# Designing an antibody Fv against NapD

The target is the chaperone NapD from Gammaproteobacteria: MSEELHIASMILHVLPAHLPNLTAWAEGQSDLEIRASSPEGKVVVVIEKPHQQDILSVIDDAEQQPGVLSCTLVYHEVMSPAEGDQELLHLAPGA

The starting Fv, numbered sequentially within VH and within VL: VH: QVQLVESGGGLIQPGGSLRLSCAVSGFTFSDDFMTWVRQAPGKGLEWVSVIIGDIFEGYADSVVGRFTISRDNSKNTLYLQMNSLRAEDTAVYYCASLRLLSIGSFYIDYWGQGTLVTVSS VL: DIQMTQSPSTLSASVGDRVTITCRASQSISSYLAWYQQKPGKAPKLLIYDASSLQSGVPSRFSGSGSGTEFTLTISSLQPDDFATYYCQQNYKISADTFGQGTKVDIK

The two are predicted to dock like this:
């Protein structure tokens, strides 16, 4: 495969007063989507990037946003767009 | 084989408390996305709560402030602490797991068989 | 909040019939939609994810289509095992996951 697609899910923890600014920042990132948030300032984000270093750069950038206390990676998969879809369809829990 | 087994349901008076448990087996409890879904008798499915790792907890408006989701990874067990129970909380409670099944999206893939909670005078 | 509306609420059909169930979202959810089957006294079972992707082990007579706000579940030739209640669910927002009210498929 000459191309890779990195799919990551992260949890950002931000002081609640800064949640609107973090939301605006995330919405300005075309490859990020907010999939959940809580009043306590926890935000679940899914990202797609071509390289692992891009994921690490997003983490660094997020941690620099005002009021951000942490950014925790909870999922990271590497796939091609077409092969990744097939791999997800064939991935089953061990049993 | 993946199994999710709920327990802890029963009959309780309004204002009471119950703790539901969900025992997980068949794969590592390192799946970070677990959820509770309930179904009142003769009614549809209603999402209740989600936990992602030990970090994110989300709740439906109908239960926020009264219910607490938690997990104990050493026991492969998910919990739902239900306080200040009301008649409208009467339902079968399912635990379930979410899996990444398409790019950027998680879907409920495994369900337990449910445990009945009845809140009645 | 994202509201999911299913139609019809109930339908009666015979073995061999083509059955179509629709689900409408109050706002675009892209393709982040799942379909579940539930039989009396049983937990729901995932049929379709990502609007049109068939879960492993689900018969090919089940298919899903749609994107944005309108989605359909189709059973091409209804079998005795298919009499059940069907639910759609939006998966665009995890902490606000919303199910449709369900569609009961009864034997005619």
């Amino acid at each position: 495969m000459s191309e890779e697609l990195h799919i990551a899910s992260m949890i950002l923890h931000v002081l609640p007063a800064h949640l609107p600014n973090l939301t605006a920042w995330a919405e300005g990132q075309s490859d990020l989507e907010i999939r959940a948030s809580s009043p306590e300032g926890k935000v679940v984000v899914v990202i797609e990037k071509p390289h692992q270093q891009d994921i690490l750069s997003v983490i660094d950038d997020a941690e620099q946003q005002p009021g951000v206390l942490s950014c925790t990676l909870v999922y990271h998969e590497v796939m091609s767009p077409a092969e990744g879809d097939q791999e997800l369809l064939h991935l089953a829990p061990g049993a | 084989q993946v199994q999710l087994v709920e327990s802890g349901g029963g009959l309780i008076q309004p204002g009471g408390s119950l703790r539901l448990s969900c025992a997980v087996s068949g794969f590592t409890f390192s799946d970070d996305f677990m959820t509770w879904v309930r179904q009142a008798p003769g009614k549809g499915l209603e999402w209740v709560s989600v936990i992602i790792g030990d970090i994110f907890e989300g709740y439906a408006d109908s239960v926020v402030g009264r219910f607490t989701i938690s997990r104990d990874n050493s026991k492969n067990t998910l919990y739902l602490q239900m306080n200040s129970l009301r008649a409208e909380d009467t339902a079968v409670y399912y635990c379930a797991s979410l899996r990444l099944l398409s790019i950027g999206s998680f879907y409920i893939d495994y369900w337990g068989q449910g445990t009945l909670v009845t809140v009645s005078s | 909040d994202i509201q999911m509306t299913q139609s019809p609420s109930t339908l009666s059909a015979s073995v061999g019939d083509r059955v179509t169930i629709t689900c409408r979202a109050s706002q675009s959810i892209s393709s982040y939609l799942a379909w579940y089957q539930q039989k009396p006294g049983k937990a729901p079972k995932l049929l379709i994810y990502d609007a049109s992707s068939l879960q492993s082990g689900v018969p090919s007579r089940f298919s899903g289509s749609g994107s944005g706000t309108e989605f359909t579940l189709t059973i091409s030739s209804l079998q005795p095992d298919d009499f059940a209640t069907y639910y759609c669910q939006q998966n665009y927002k995890i902490s606000a996951d919303t199910f449709g009210q369900g569609t009961k498929v009864d034997i005619k």

All structures and binding changes here are computational predictions, and none has been confirmed by measurement.

## 1. VH F33->L/F56->H

In the starting design, our initial template, VH F33 in CDR-H1 packs against NapD V74, and VH F56 in CDR-H2 covers target A36, S37, K42 and V44. The pair gives a large predicted loss, with no reliable binding pose. Both substitutions remove hydrophobic surface, so either could be responsible.

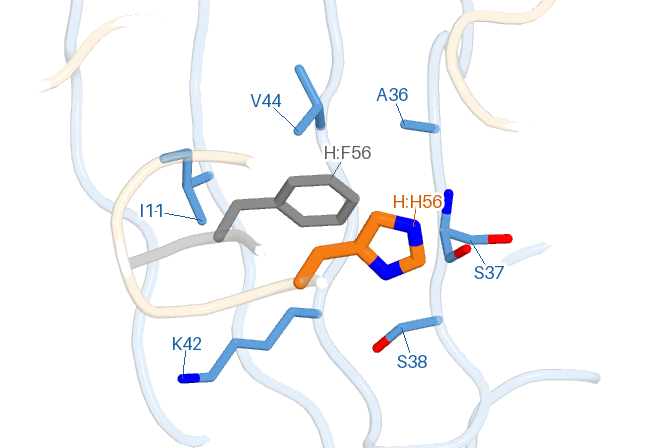
VH F56->H near NapD A36, S37, K42 and V44, with the old side chain gray, the new one orange and target residues blue. Throughout, dashed lines are the polar contacts of just the one model drawn; the text follows the consensus of the predictions, so the two can differ.

## 2. VH F56->Q/L101->W

Glutamine replaces the same VH F56 ring, while tryptophan replaces VH L101, a CDR-H3 residue without consistent target contact. This variant is expected to reduce affinity sharply. Its position on NapD is uncertain, but a polar amide may be a poor partner for target A36 and V44.

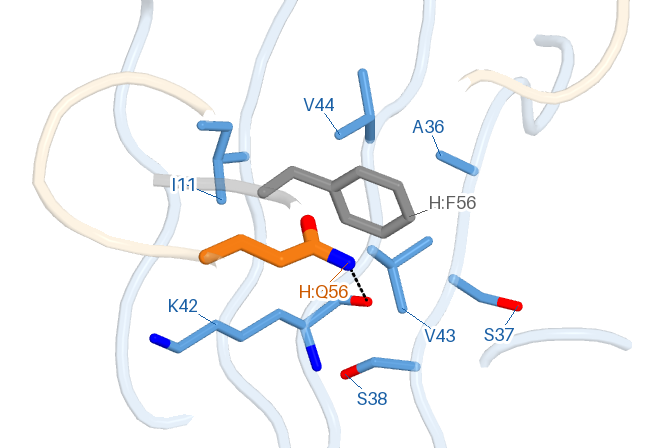
VH F56->Q beside NapD A36, S37, K42 and V44.

## 3. VH F56->L/S102->L

Leucine now stands in for VH F56 over NapD A36 and V44, and for VH S102, which has no stable contact. The result is a predicted loss, again without a dependable pose. Leucine is hydrophobic but may lack the broad face this patch needs, although the second substitution could also matter.

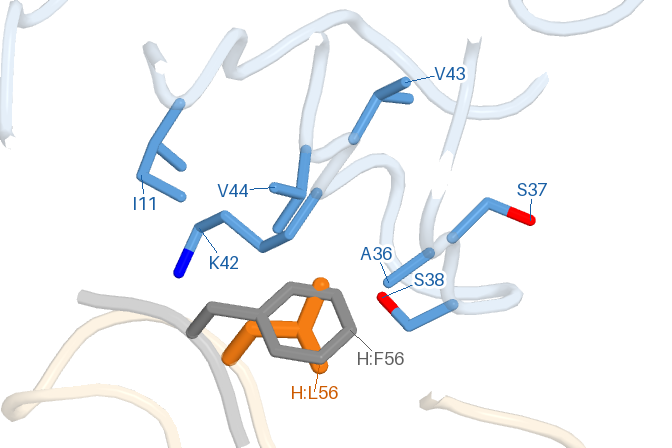
VH F56->L with NapD A36, S37, K42 and V44.

## 4. VH G26->Y/F56->G

VH G26 in CDR-H1 has no regular contact with NapD, whereas VH F56 rests on its strand residues. A large loss is predicted, and the model cannot place the Fv with confidence. Glycine at VH 56 probably leaves the patch uncovered and loosens the loop.

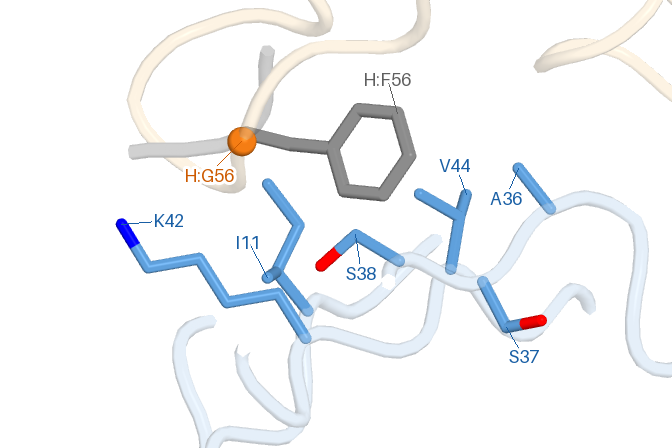
VH F56->G overlaid on the template's pose, near NapD A36, S37, K42 and V44.

## 5. VH G104->Y

VH G104 in CDR-H3 hydrogen-bonds to NapD R35 through its backbone. Tyrosine here is expected to reduce affinity. No trustworthy pose emerges, so we can only infer that a bulky, rigid ring fits poorly.

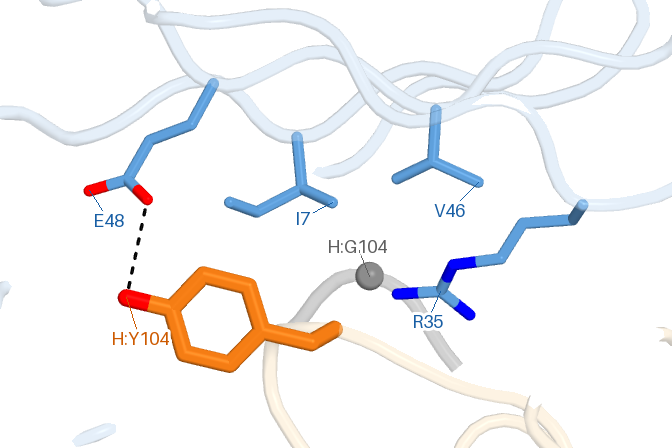
VH G104->Y near NapD I7, R35, V46 and E48.

## 6. VH D31->N/G104->K

VH D31 in CDR-H1 only grazes NapD Y75, and VH G104 supplies the backbone bond to target R35. Together the substitutions are expected to enhance affinity, and this variant becomes the template.

The pose shifts: VH N31 packs on target V74, and VH K104 keeps the bond to R35. Glycine is thus not essential, and flexible lysine may fit where tyrosine does not. The added positive charge could also suit this acidic target, but neither substitution can be credited alone.

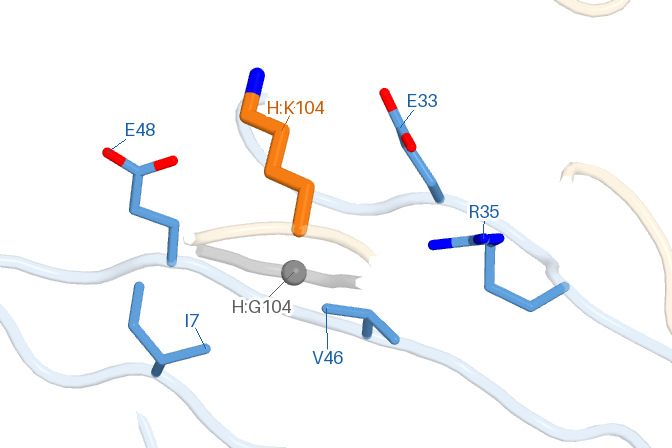
VH G104->K among NapD I7, E33, R35, V46 and E48.

## 7. VH L100->V

In the new template, VH L100 in CDR-H3 lies against NapD Y75. Shortening it to valine leaves predicted affinity about the same. Valine still reaches Y75, which suggests that a smaller hydrophobe suffices in this setting. The template keeps leucine.

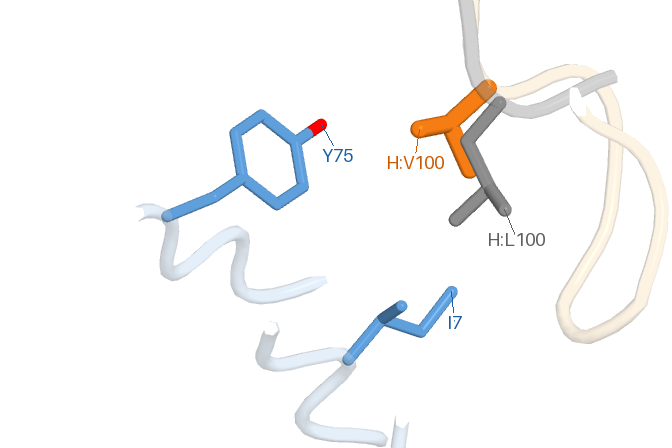
VH L100->V near NapD I7 and Y75, with the previous binder overlaid on the new pose.

## 8. VH I52->L/VL I94->L

VH I52 in CDR-H2 packs on NapD I11 and V44. VL I94 in CDR-L3 touches target A36 and forms a backbone-to-backbone hydrogen bond with R35. The double substitution brings a predicted loss.

VH L52 holds V44 but loses I11, while VL L94 gives up the bond and only brushes R35. Moving a side-chain branch may disturb a close fit, though the two effects cannot be separated.

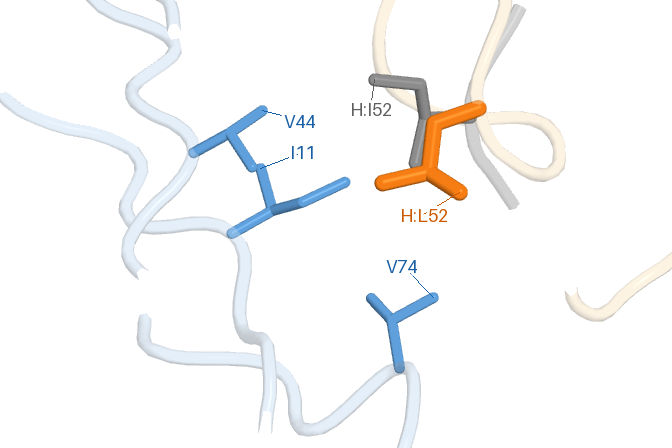
VH I52->L beside NapD I11, V44 and V74.

## 9. VH N31->R/L100->F

VH N31 contacts NapD V74, and VH L100 contacts Y75. Predicted affinity is essentially unchanged, so the template stays. VH F100 spreads across target I7, S9, V46 and Y75, while VH R31 nearly loses V74. The changes may offset each other, or both may matter little.

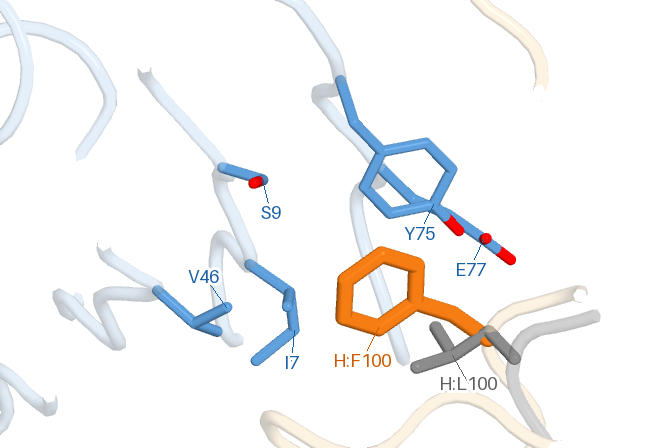
VH L100->F with NapD I7, S9, V46 and Y75.

## 10. VH F56->V/E57->D

VH F56 now touches NapD S38 as well as A36, S37, K42 and V44. Its neighbor VH E57 has no lasting contact. The predicted loss is large, and no convincing pose is found. Valine is probably too short to span the patch, though aspartate's effect is not isolated.

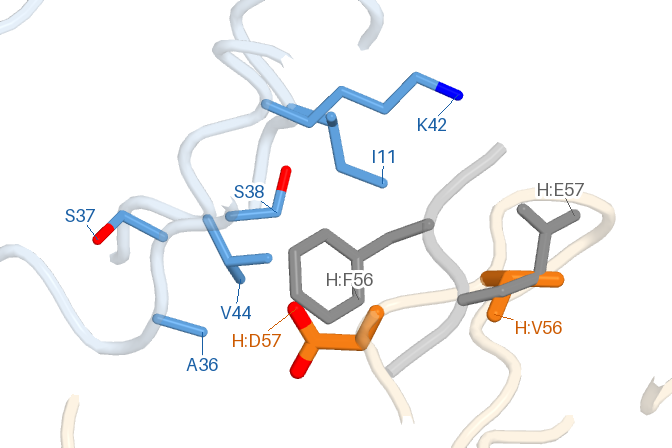
VH F56->V/E57->D overlaid on the template's pose, near NapD A36, S37, S38, K42 and V44.

## 11. VH I103->R

VH I103 in CDR-H3 packs against NapD L5, I7 and the acidic E48. Arginine is expected to enhance affinity, and the variant becomes the template.

VH R103 keeps those contacts and adds a salt bridge to E48. Arginine likely suits this mixed surface because its methylene groups can lie on the hydrophobes while its charged tip meets the carboxylate.

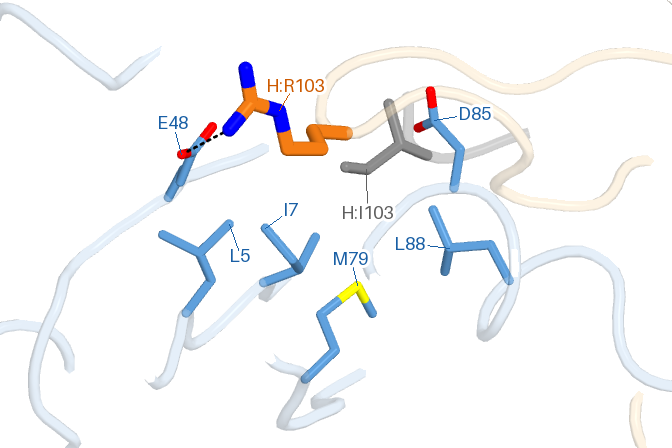
VH I103->R near NapD L5, I7 and E48.

## 12. VH L100->V/VL I94->T

In this template VH L100 packs on NapD I7 and Y75, and VL I94 both packs on target R35 and bonds to its backbone. The variant is expected to reduce affinity.

VL T94 retains the bond but not the packing, and VH V100 makes only glancing contacts. The pose shifts, bringing VH R103 against target D31, L32 and E33, while VL Y32 stops packing on E33. Since valine was neutral earlier, threonine is a suspect, but the template has also changed.

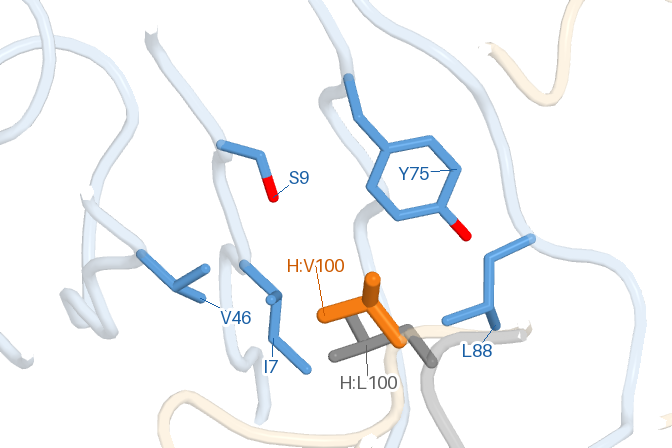
VH L100->V with NapD I7, S9, V46 and Y75.

## 13. VH F56->L/VL Y92->D

VH F56 covers its patch from NapD A36 to V44, and VL Y92 in CDR-L3 makes a backbone hydrogen bond to target R35. A loss is predicted.

VL D92 forms a salt bridge with R35 instead, but VH L56 reaches only K42, and VL Y32 no longer packs on target E33. The new charge pair apparently cannot repay the lost packing.

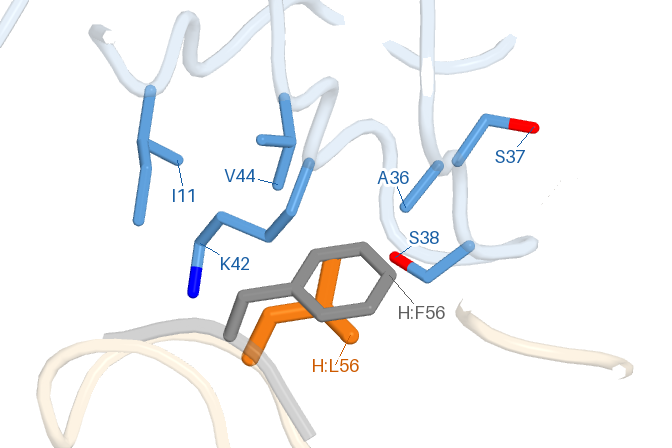
VH F56->L beside NapD A36, S37, S38, K42 and V44.

## 14. VH F56->Q

Here the only change is to the VH F56 ring over NapD A36, S37, S38, K42 and V44. Glutamine is expected to reduce affinity greatly, and the pose becomes unreliable. This isolates the position and supports the inference that a broad nonpolar ring anchors CDR-H2.

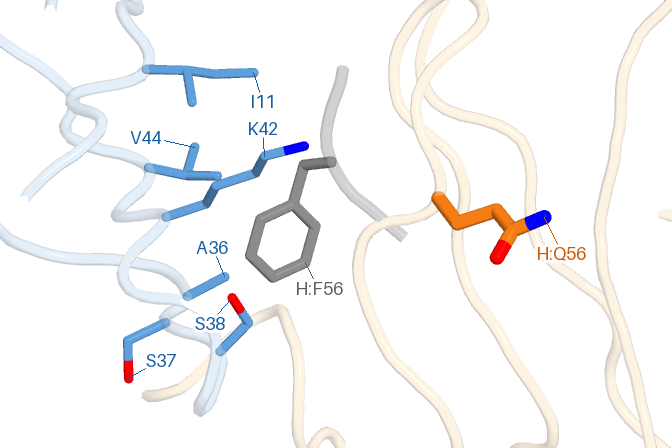
VH F56->Q overlaid on the template's pose, near NapD A36, S37, S38, K42 and V44.

## 15. VL I94->E/S95->K

VL I94 packs on and bonds to NapD R35, while VL S95 lightly touches target R35, A36 and S37. The charged pair gives a predicted loss.

VL E94 keeps the backbone bond but packs on A36, forming no salt bridge with R35, and VL K95 just skims target P39. VH F106 gains target S9, while VL Y32 loses its packing on E33. The charges may pay for shedding water without finding partners.

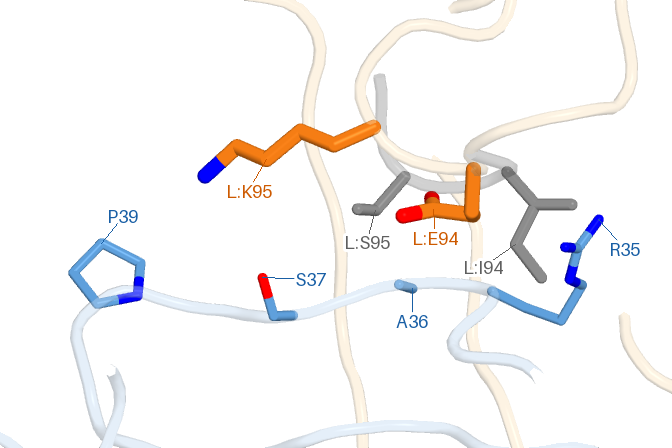
VL I94->E/S95->K near NapD R35, A36, S37 and P39.

## 16. VH G53->A/VL I94->L

VH G53 in CDR-H2 has no persistent target contact, and VL I94 sits against NapD R35. This variant gives a predicted gain and becomes the template.

The methyl group of VH A53 packs on target V74, and VL L94 preserves both the packing and the backbone bond at R35. Alanine plausibly fills a small gap. Because VL I94->L also appeared in a predicted loss in variant 8, its own contribution remains uncertain.

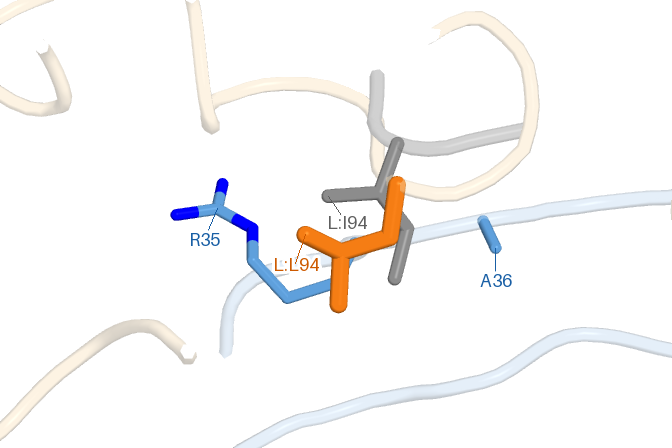
VL I94->L beside NapD R35 and A36.

## What NapD wants from a binder

The best design carries VH D31->N/G53->A/I103->R/G104->K and VL I94->L: VH: QVQLVESGGGLIQPGGSLRLSCAVSGFTFSNDFMTWVRQAPGKGLEWVSVIIADIFEGYADSVVGRFTISRDNSKNTLYLQMNSLRAEDTAVYYCASLRLLSRKSFYIDYWGQGTLVTVSS VL: DIQMTQSPSTLSASVGDRVTITCRASQSISSYLAWYQQKPGKAPKLLIYDASSLQSGVPSRFSGSGSGTEFTLTISSLQPDDFATYYCQQNYKLSADTFGQGTKVDIK

It shows a large predicted gain over the start, with moderate confidence in the modelled interface.

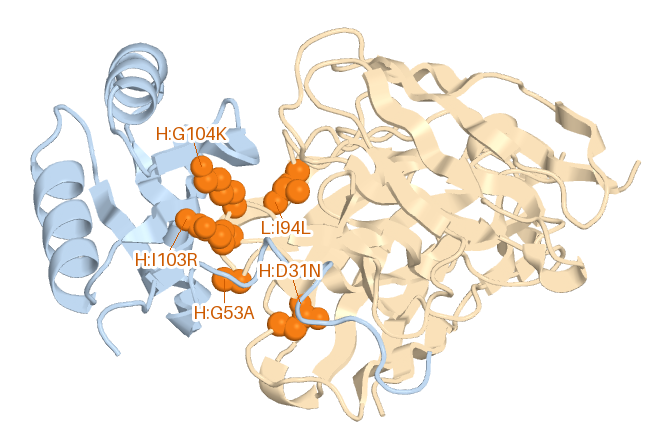
The final complex, with NapD pale blue, the Fv pale orange and side chains that differ from the start as orange spheres.

The predictions favor hydrophobic coverage of NapD's strands. Phenylalanine at VH 56 is the clearest preference, as every variant replacing it has a predicted loss. Around it, VH I52 and I55 cover target I11, and the small VH A53 meets V74. VH L100 and F106 pack on target Y75, with some latitude in size at VH 100.

At VH 103, the predictions favor arginine, which packs on target L5 and I7, pairs with E48 and, in the final model, bonds to the backbone of P81. Target R35 is held by backbone hydrogen bonds from VH K104, VL Y92 and VL L94, with VL Y32 packing alongside. A branched hydrophobe appears to suit VL 94.

The predictions argue against smaller or polar residues at VH 56 and tyrosine at VH 104. On the weaker evidence of paired substitutions, they also disfavor leucine at VH 52 and polar or charged replacements that sacrifice CDR-L3 packing near target R35.